# Mutating a minibinder against a DUF2383 domain-containing protein

The target is a DUF2383 domain-containing protein from Bacteroidota.

Target sequence: METRTVNAEVLNDLIQINNDRVVGYEKAIEELSVEDSDLKDLFVRMIRESHRHKMALATEVQALGEDVETGTTNSGKIYRAWMDVKAVFSGHDRKTVLSNCEFGEDAAQKAYKMALEEDDLSANLKDLITAQKAELRVSHDEIKALRDSL

Starting binder sequence: MSEEAREAAKRSLKGFKAELEEYEERLEDIDADDDDDDDAKREYLEDIIADLREFIASTEKRLAQ

Co-folded model of the target and the binder:
Amino acid sequence: METRTVNAEVLNDLIQINNDRVVGYEKAIEELSVEDSDLKDLFVRMIRESHRHKMALATEVQALGEDVETGTTNSGKIYRAWMDVKAVFSGHDRKTVLSNCEFGEDAAQKAYKMALEEDDLSANLKDLITAQKAELRVSHDEIKALRDSL
Amino acid sequence: MSEEAREAAKRSLKGFKAELEEYEERLEDIDADDDDDDDAKREYLEDIIADLREFIASTEKRLAQ
């Protein structure tokens, strides 16, 4: 597989992870009670974060001359644990919602780690993916801290 | 911008415009319902729509260069 195609596949897998993350947080918002408005604001920020990441990744896919993936299903090479876990776990209490979100955040971290293991990844893309992973790690730790405080 | 990257960007715009349209339809559905509980959801959808519009405009600007 040509280097350009491999790099685009890695980028598209991360686009799909960010799409999964958007859907996951949208569902999490639907599960919140009116008393959890603070979490709603946080989850909206997470959704906007994933849109930003998706847009930056899509710009790089375009620069490679490859097609941007727009769905939540693709090659199957990146873990889709967020969507599967989300479908199994349901609940309206604050700790349960945060636990589901934290599990999805772990899946995103694993996907970014796997992407960085690609030997043919260009230095520019390694830098982008590393920066996004670090930002997502902060978001992951924020969710975990809130869950653990309950 | 290479010819391949330009053509890929044009194809990508179609997808992002479709996504924008989907969010715009969701916002229209909320406005038609006019439920008080929808105010926070309206604000959220408006924020995402603004982000998508900005990205689409940026991509179109690159294509115009």
């Amino acid at each position: 597989m040509e280097t350009r195609t491999v790099n685009a596949e890695v980028l598209n897998d991360l686009i799909q992870i960010n799409n999964d993350r958007v859907v996951g947080y949208e569902k999490a918002i639907e599960e919140l009670s009116v008393e959890d408005s603070d979490l709603k604001d946080l989850f909206v920020r997470m959704i906007r974060e994933s849109h930003r990441h998706k847009m930056a990744l899509a710009t790089e896919v375009q620069a490679l001359g490859e097609d941007v993936e727009t769905g939540t299903t693709n090659s199957g090479k990146i873990y889709r644990a967020w969507m599967d876990v989300k479908a199994v776990f349901s609940g309206h209490d604050r700790k349960t919602v945060l636990s589901n979100c934290e599990f999805g955040e772990d899946a995103a971290q694993k996907a970014y780690k796997m992407a960085l293991e690609e030997d043919d990844l260009s230095a520019n893309l390694k830098d982008l993916i590393t920066a996004q992973k670090a930002e997502l790690r902060v978001s992951h730790d924020e969710i975990k801290a809130l869950r653990d405080s309950l | 911008m290479s010819e391949e990257a330009r053509e890929a960007a044009k194809r990508s715009l179609k997808g992002f415009k479709a996504e924008l349209e989907e969010y715009e339809e969701r916002l229209e559905d909320i406005d038609a319902d006019d439920d008080d509980d929808d105010d926070a959801k309206r604000e959220y959808l408006e924020d995402i729509i603004a982000d998508l519009r900005e990205f689409i405009a940026s991509t179109e600007k690159r294509l115009a260069q």

All structures and outcomes here are computed predictions, untested by experiment.

## Mutant 1: alanine 9 to leucine, arginine 26 to glutamate

With Leu9 and Glu26, the binder comes out far behind the starting design in the prediction. Originally, Ala9 rests against target Gln62, and Arg26 forms a salt bridge with target Glu26. The mutant has no reliable pose. Charge repulsion is a plausible cause, but neither mutation is isolated. The starting sequence remains the working design.

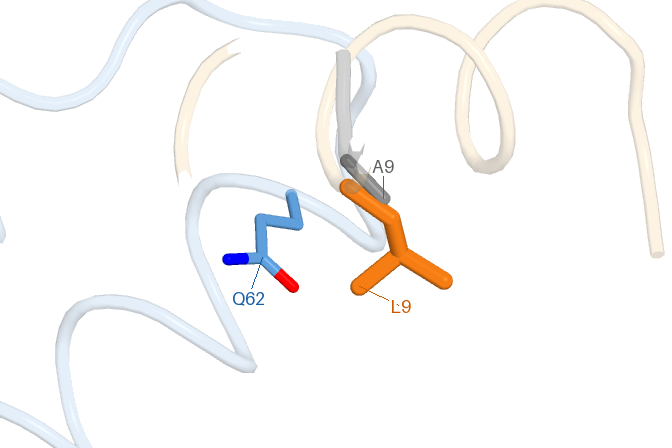
Alanine 9 to leucine, overlaid on the earlier pose, with the old side chain gray, the new one orange and target Gln62 blue. Throughout, dashed lines are the polar contacts of just the one model drawn; the description keeps to bonds found in a majority of the models.

## Mutant 2: phenylalanine 16 to tyrosine

Tyrosine at binder position 16 is predicted to be strongly deleterious. Phe16 lies against target Ala58, whereas the mutant cannot be placed with confidence. Only a hydroxyl is added, which suggests that this spot suits a purely nonpolar ring.

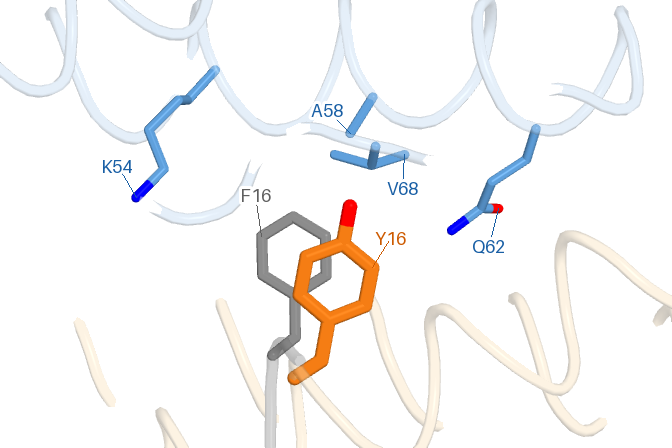
Phenylalanine 16 to tyrosine, with target Lys54, Ala58, Gln62 and Val68.

## Mutant 3: tyrosine 44 to glutamate, aspartate 47 to glutamate

The two glutamates make a much poorer predicted binder. In the working design, Tyr44 hydrogen-bonds to target Glu26 and covers target Val44 and Ile47, while Asp47 pairs with target Arg48. No dependable pose emerges. A carboxylate probably suits that hydrophobic patch badly, though either mutation could contribute.

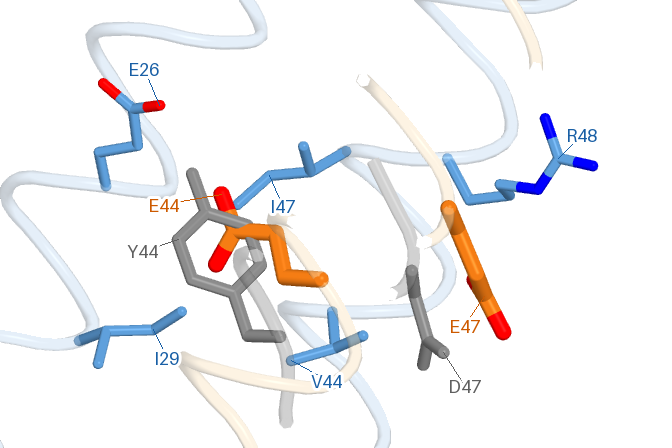
Tyrosine 44 and aspartate 47 to glutamate, with target Glu26, Val44, Ile47 and Arg48.

## Mutant 4: arginine 26 to glycine, phenylalanine 55 to leucine

The binder carrying Gly26 and Leu55 is far inferior by the score. Its placement is uncertain. Glycine removes the side chain that pairs with target Glu26 and may loosen the first helix, while leucine replaces the ring that rests on target Met55.

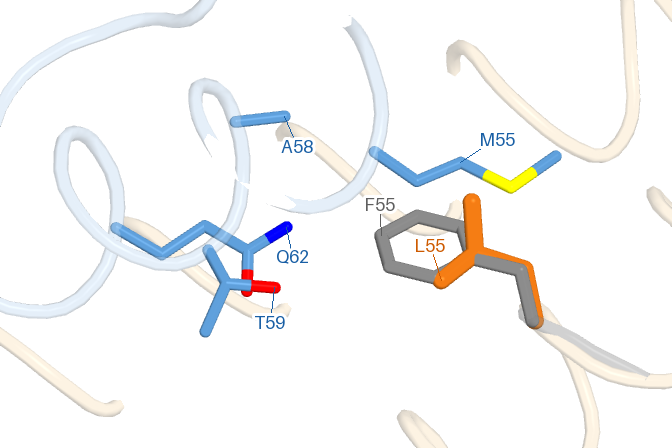
Phenylalanine 55 to leucine, overlaid on the earlier pose, with target Met55, Ala58, Thr59 and Gln62.

## Mutant 5: glutamate 19 to histidine, phenylalanine 55 to leucine

Combining His19 with Leu55 puts the binder far behind in the prediction. Again there is no trustworthy pose. Histidine lacks the negative charge with which Glu19 engages target Lys54, and leucine may cover target Met55 less well. Both Leu55 mutants also remove a salt bridge, so the leucine's own effect is unknown.

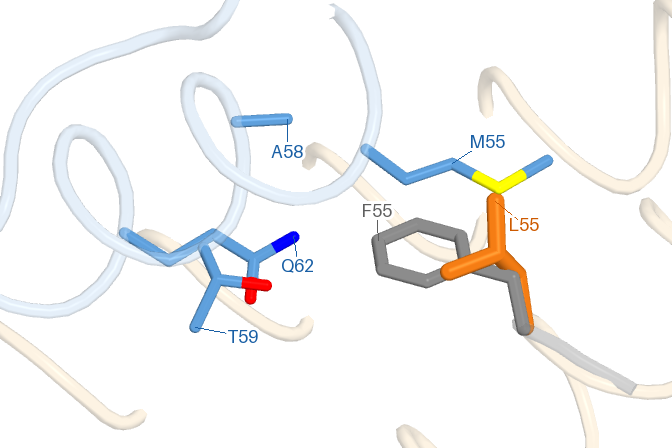
Phenylalanine 55 to leucine, superimposed on the earlier pose beside target Met55, Ala58 and Thr59.

## Mutant 6: phenylalanine 16 to arginine, tyrosine 44 to phenylalanine

Together, binder Arg16 and Phe44 are predicted to be highly deleterious. Arginine brings charge where a ring meets target Ala58, and phenylalanine lacks the hydroxyl that bonds to target Glu26. Either could matter, but the modelled complex is too uncertain to show new contacts.

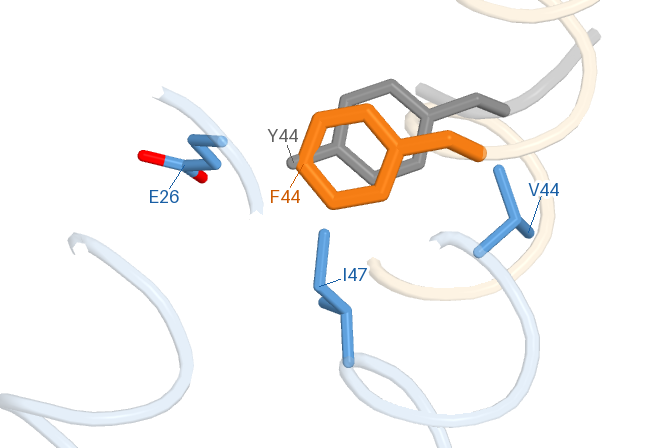
Tyrosine 44 to phenylalanine, with target Glu26, Val44 and Ile47.

## Mutant 7: alanine 9 to leucine, arginine 26 to glutamine

Leu9 with Gln26 gives a poorer predicted binder. Leu9 touches target Gln62 as alanine does, but Gln26 loses the salt bridge to target Glu26 and finds no lasting partner. Among other shifts, binder Glu4 parts from target Arg4. The setback is smaller than in mutant 1, consistent with a neutral residue being less harmful than an acid at binder position 26.

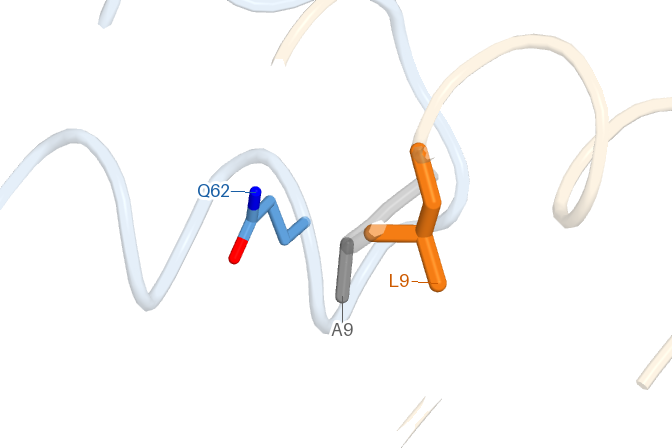
Alanine 9 to leucine, with target Gln62.

## Mutant 8: alanine 9 to leucine, leucine 52 to methionine

The binder with Leu9 and Met52 is inferior by the score. Position 9 stays on target Gln62, while position 52 shifts from target Met55 to His51. Binder Ala5 loses target Ala63, and binder Ala8 loses target Gln62 and Gly65. Mutant 7 shows similar losses, so the bulkier Leu9 may displace this end of the helix, although it is never tested alone.

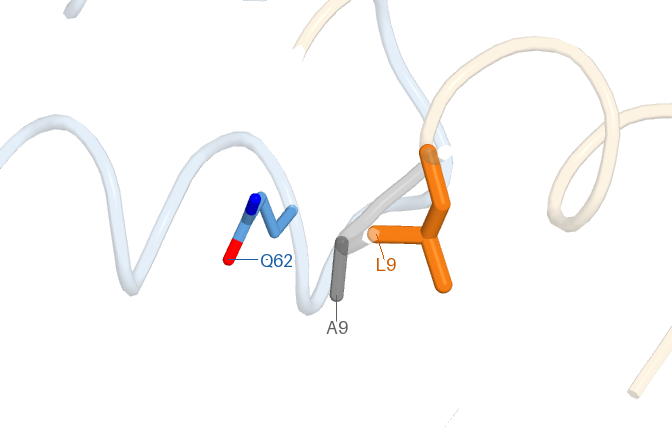
Alanine 9 to leucine, beside target Gln62.

## Mutant 9: aspartate 47 to serine, arginine 62 to leucine

With Ser47 and Leu62, the binder comes out far ahead in the prediction and becomes the working design. Ser47 gives up the salt bridge to target Arg48 and only grazes it. Leu62 leans on target Gln62, replacing arginine's hydrogen bond. The first helix also resettles: binder Ala5 meets target Gly65, binder Ala8 meets target Glu66 and Asp67, and binder Glu4 leaves target Arg4. Shedding two charged side chains may allow a better overall fit, but the contacts do not clearly explain so large a gain, and neither mutation can take sole credit.

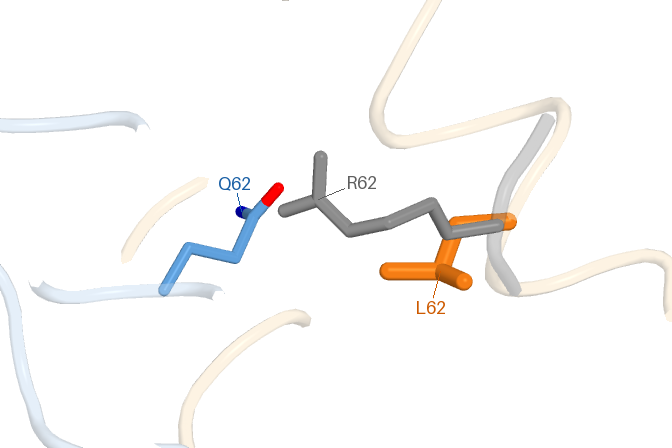
Arginine 62 to leucine beside target Gln62, with the old binder overlaid on the new pose.

## Mutant 10: phenylalanine 16 to tyrosine

In the new working design, Tyr16 is predicted to be strongly deleterious. Phe16 now nestles among target Met55, Ala58, Val68 and Thr70. Tyrosine loses Ala58 and hydrogen-bonds to the backbone of target Glu69, while binder Phe55 loses target Thr59. The new bond apparently fails to repay the cost of fitting a hydroxyl into a largely nonpolar site.

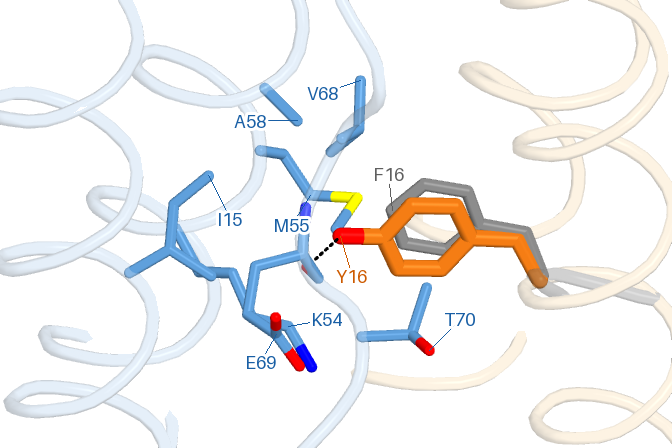
Phenylalanine 16 to tyrosine, with target Met55, Ala58, Val68, Glu69 and Thr70.

## Mutant 11: serine 12 to glutamate, glutamate 43 to alanine

Glu12 and Ala43 yield a much poorer predicted binder. In the working design, Ser12 sits against target Val68 and hydrogen-bonds to its backbone, while Glu43 pairs with target Arg48. The mutant has no convincing pose. Glutamate may crowd the target loop, and alanine cannot keep the salt bridge.

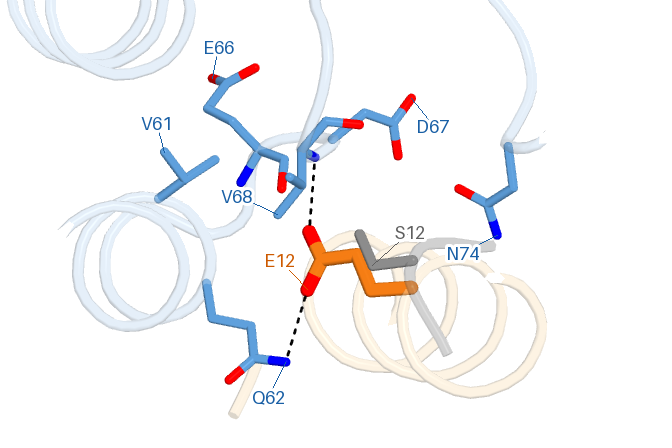
Serine 12 to glutamate, with target Gln62, Glu66, Asp67 and Val68.

## Mutant 12: serine 47 to glutamate

Glutamate at binder position 47 comes out behind in the prediction. Where serine only brushes target Arg48, glutamate lies against it and forms a salt bridge, and binder Asp51 gains contact with target His51. These gains do not explain the result. Perhaps an exposed ion pair is worth little here, particularly with binder Glu43 already engaging that arginine.

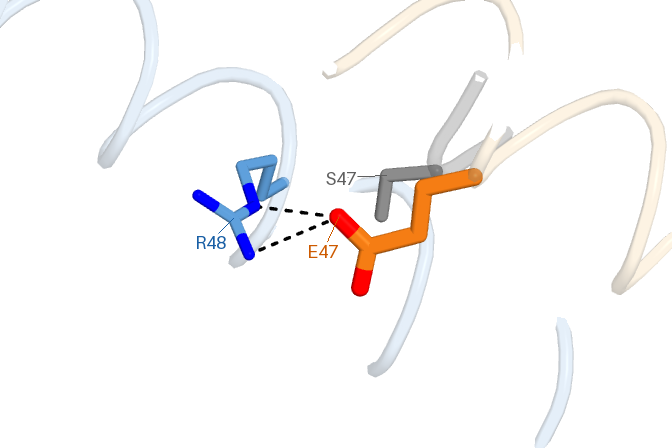
Serine 47 to glutamate, with target Arg48.

## Mutant 13: arginine 11 to asparagine, glutamate 19 to glutamine

With Asn11 and Gln19, the binder is far inferior by the score. The original side chains form salt bridges, Arg11 with target Asp67 and Glu19 with target Lys54. Neutral amides can keep neither, and the pose becomes unreliable, suggesting that at least one pair helps locate the first helix.

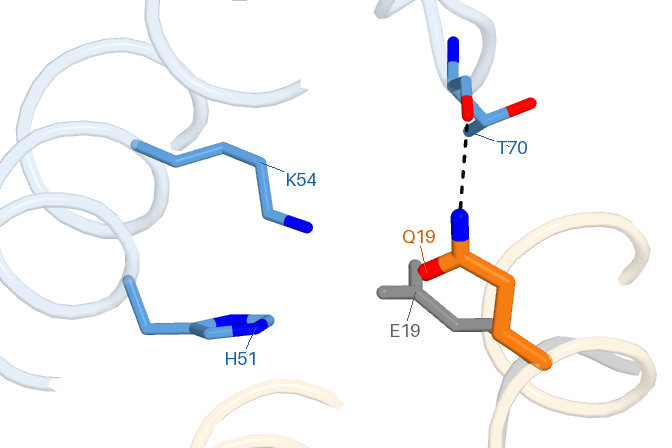
Glutamate 19 to glutamine, with target His51, Lys54 and Thr70.

## Mutant 14: tyrosine 23 to arginine

Arginine at binder position 23 is predicted to be beneficial and joins Ser47 and Leu62 in the working design. Tyr23, hydrogen-bonded to target Glu26 and His51 at the start, by now only skims target Val22 and Glu26. Arginine forms a salt bridge with that glutamate, and its reach and positive charge probably account for the gain. Binder Tyr44 loses its hydrogen bond to the same glutamate but picks up target Ile29. Binder Glu43 meets target Val44, though it also nears the like-charged target Asp41.

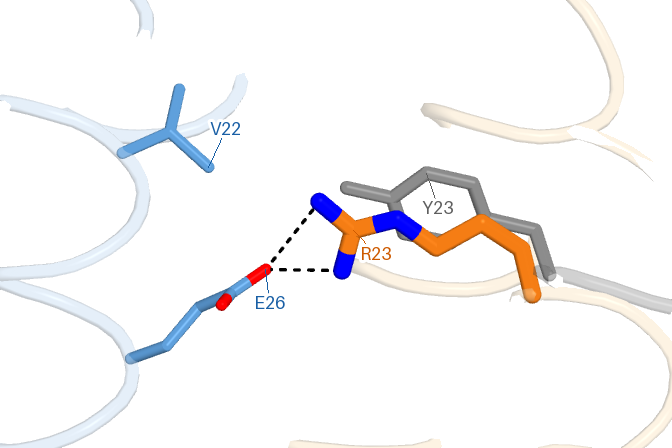
Tyrosine 23 to arginine, with target Val22 and Glu26.

## Mutant 15: serine 12 to methionine, glutamate 19 to glutamine

Met12 and Gln19 leave the binder far behind the updated working design in the prediction. Methionine cannot reproduce serine's hydrogen bond to the backbone of target Val68, and glutamine offers target Lys54 no charge. The complex is not confidently modelled, and the two effects cannot be separated.

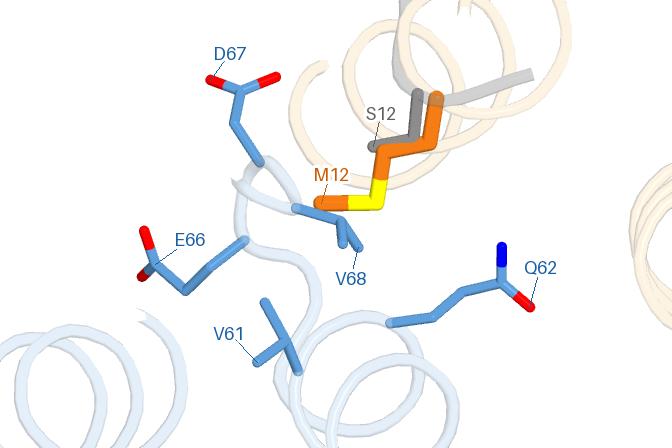
Serine 12 to methionine, overlaid on the earlier pose, with target Val61, Gln62, Asp67 and Val68.

## Mutant 16: arginine 11 to lysine, tyrosine 44 to proline

Lys11 with Pro44 makes a poorer predicted binder. Lysine preserves the salt bridge to target Asp67. Proline still touches target Val44 and Ile47 but loses tyrosine's reach to target Glu26 and Ile29. Elsewhere, binder Ser47 loses a hydrogen bond to target Arg48, and binder Asp38 pairs with target Lys40. Proline, smaller and disruptive to helices, seems the likelier cause, though it is not isolated.

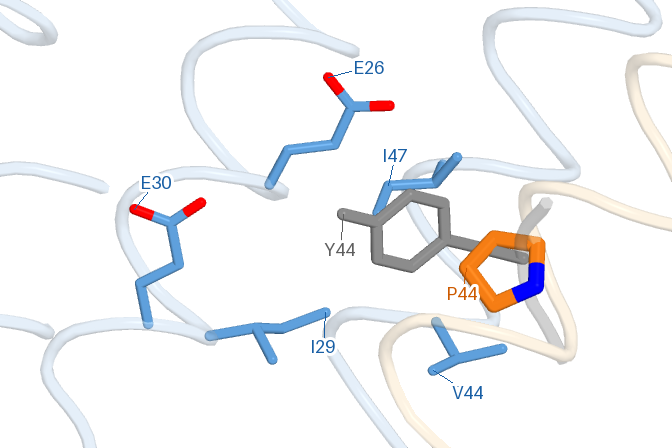
Tyrosine 44 to proline, with target Glu26, Ile29, Val44 and Ile47.

## Mutant 17: serine 12 to tryptophan

Tryptophan at binder position 12 is predicted to be severely deleterious. It removes the hydroxyl that bonds to the backbone of target Val68, and no credible pose remains. This single mutation agrees with the glutamate and methionine mutants: the space beside the target loop probably needs a small side chain.

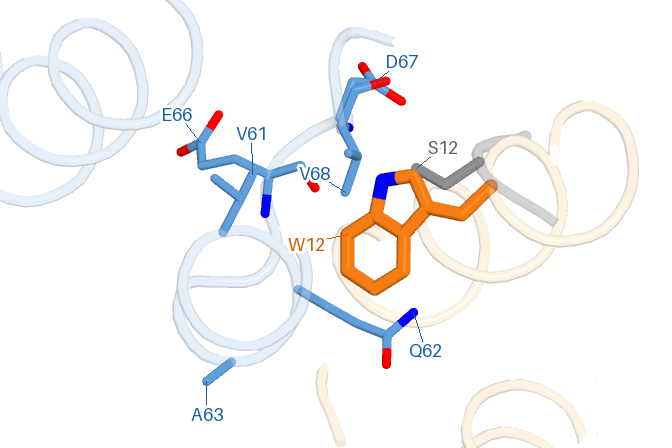
Serine 12 to tryptophan, overlaid on the earlier pose, with target Gln62, Glu66, Asp67 and Val68.

## What the predictions favor for this target

The best design is mutant 14, which is far superior to the start by the score and has a confidently modelled interface. It carries tyrosine 23 to arginine, aspartate 47 to serine and arginine 62 to leucine.

Final binder sequence: MSEEAREAAKRSLKGFKAELEEREERLEDIDADDDDDDDAKREYLESIIADLREFIASTEKLLAQ

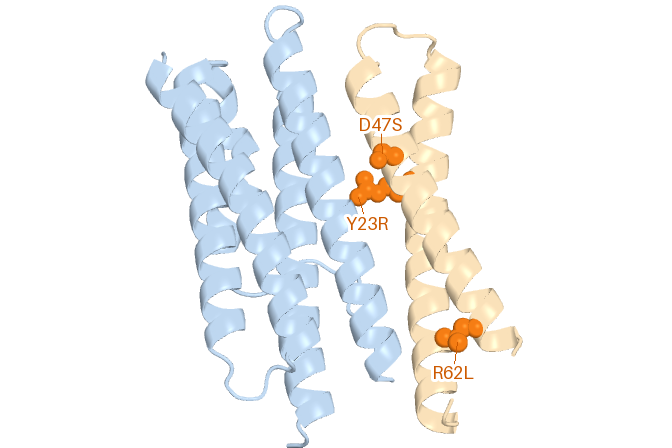
The final complex, with the target pale blue, the binder pale orange and the side chains that differ from the start as orange spheres.

On the binder's first helix, the predictions favor a small hydrogen-bonding residue at position 12, against the backbone of target Val68, and a nonpolar ring at position 16, among target Met55, Val68 and Thr70. Complementary charges flank them: binder Arg11 faces target Asp67, binder Glu19 faces target Lys54, and binder Arg23 and Arg26 both face target Glu26. Of these charges, only Arg23 is tested alone.

On the second helix, the favored design covers hydrophobic surface with large side chains. Binder Tyr44 spans target Ile29, Val44 and Ile47, while binder Ile48, Leu52 and Phe55 line the stretch from target His51 to Thr59. This evidence comes from contacts and paired mutations. Serine is preferred over glutamate at binder position 47. Binder Leu62 is retained but is not among the final contacts, so its role is uncertain.

The predictions argue against bulk at binder position 12, a hydroxyl at 16 and, less directly, charge at 16, glutamate or proline at 44, and loss of the first helix's charge pairs. An added hydrogen bond or salt bridge is no guarantee of better predicted binding: binder Tyr16 and Glu47 each make one, and both come out behind.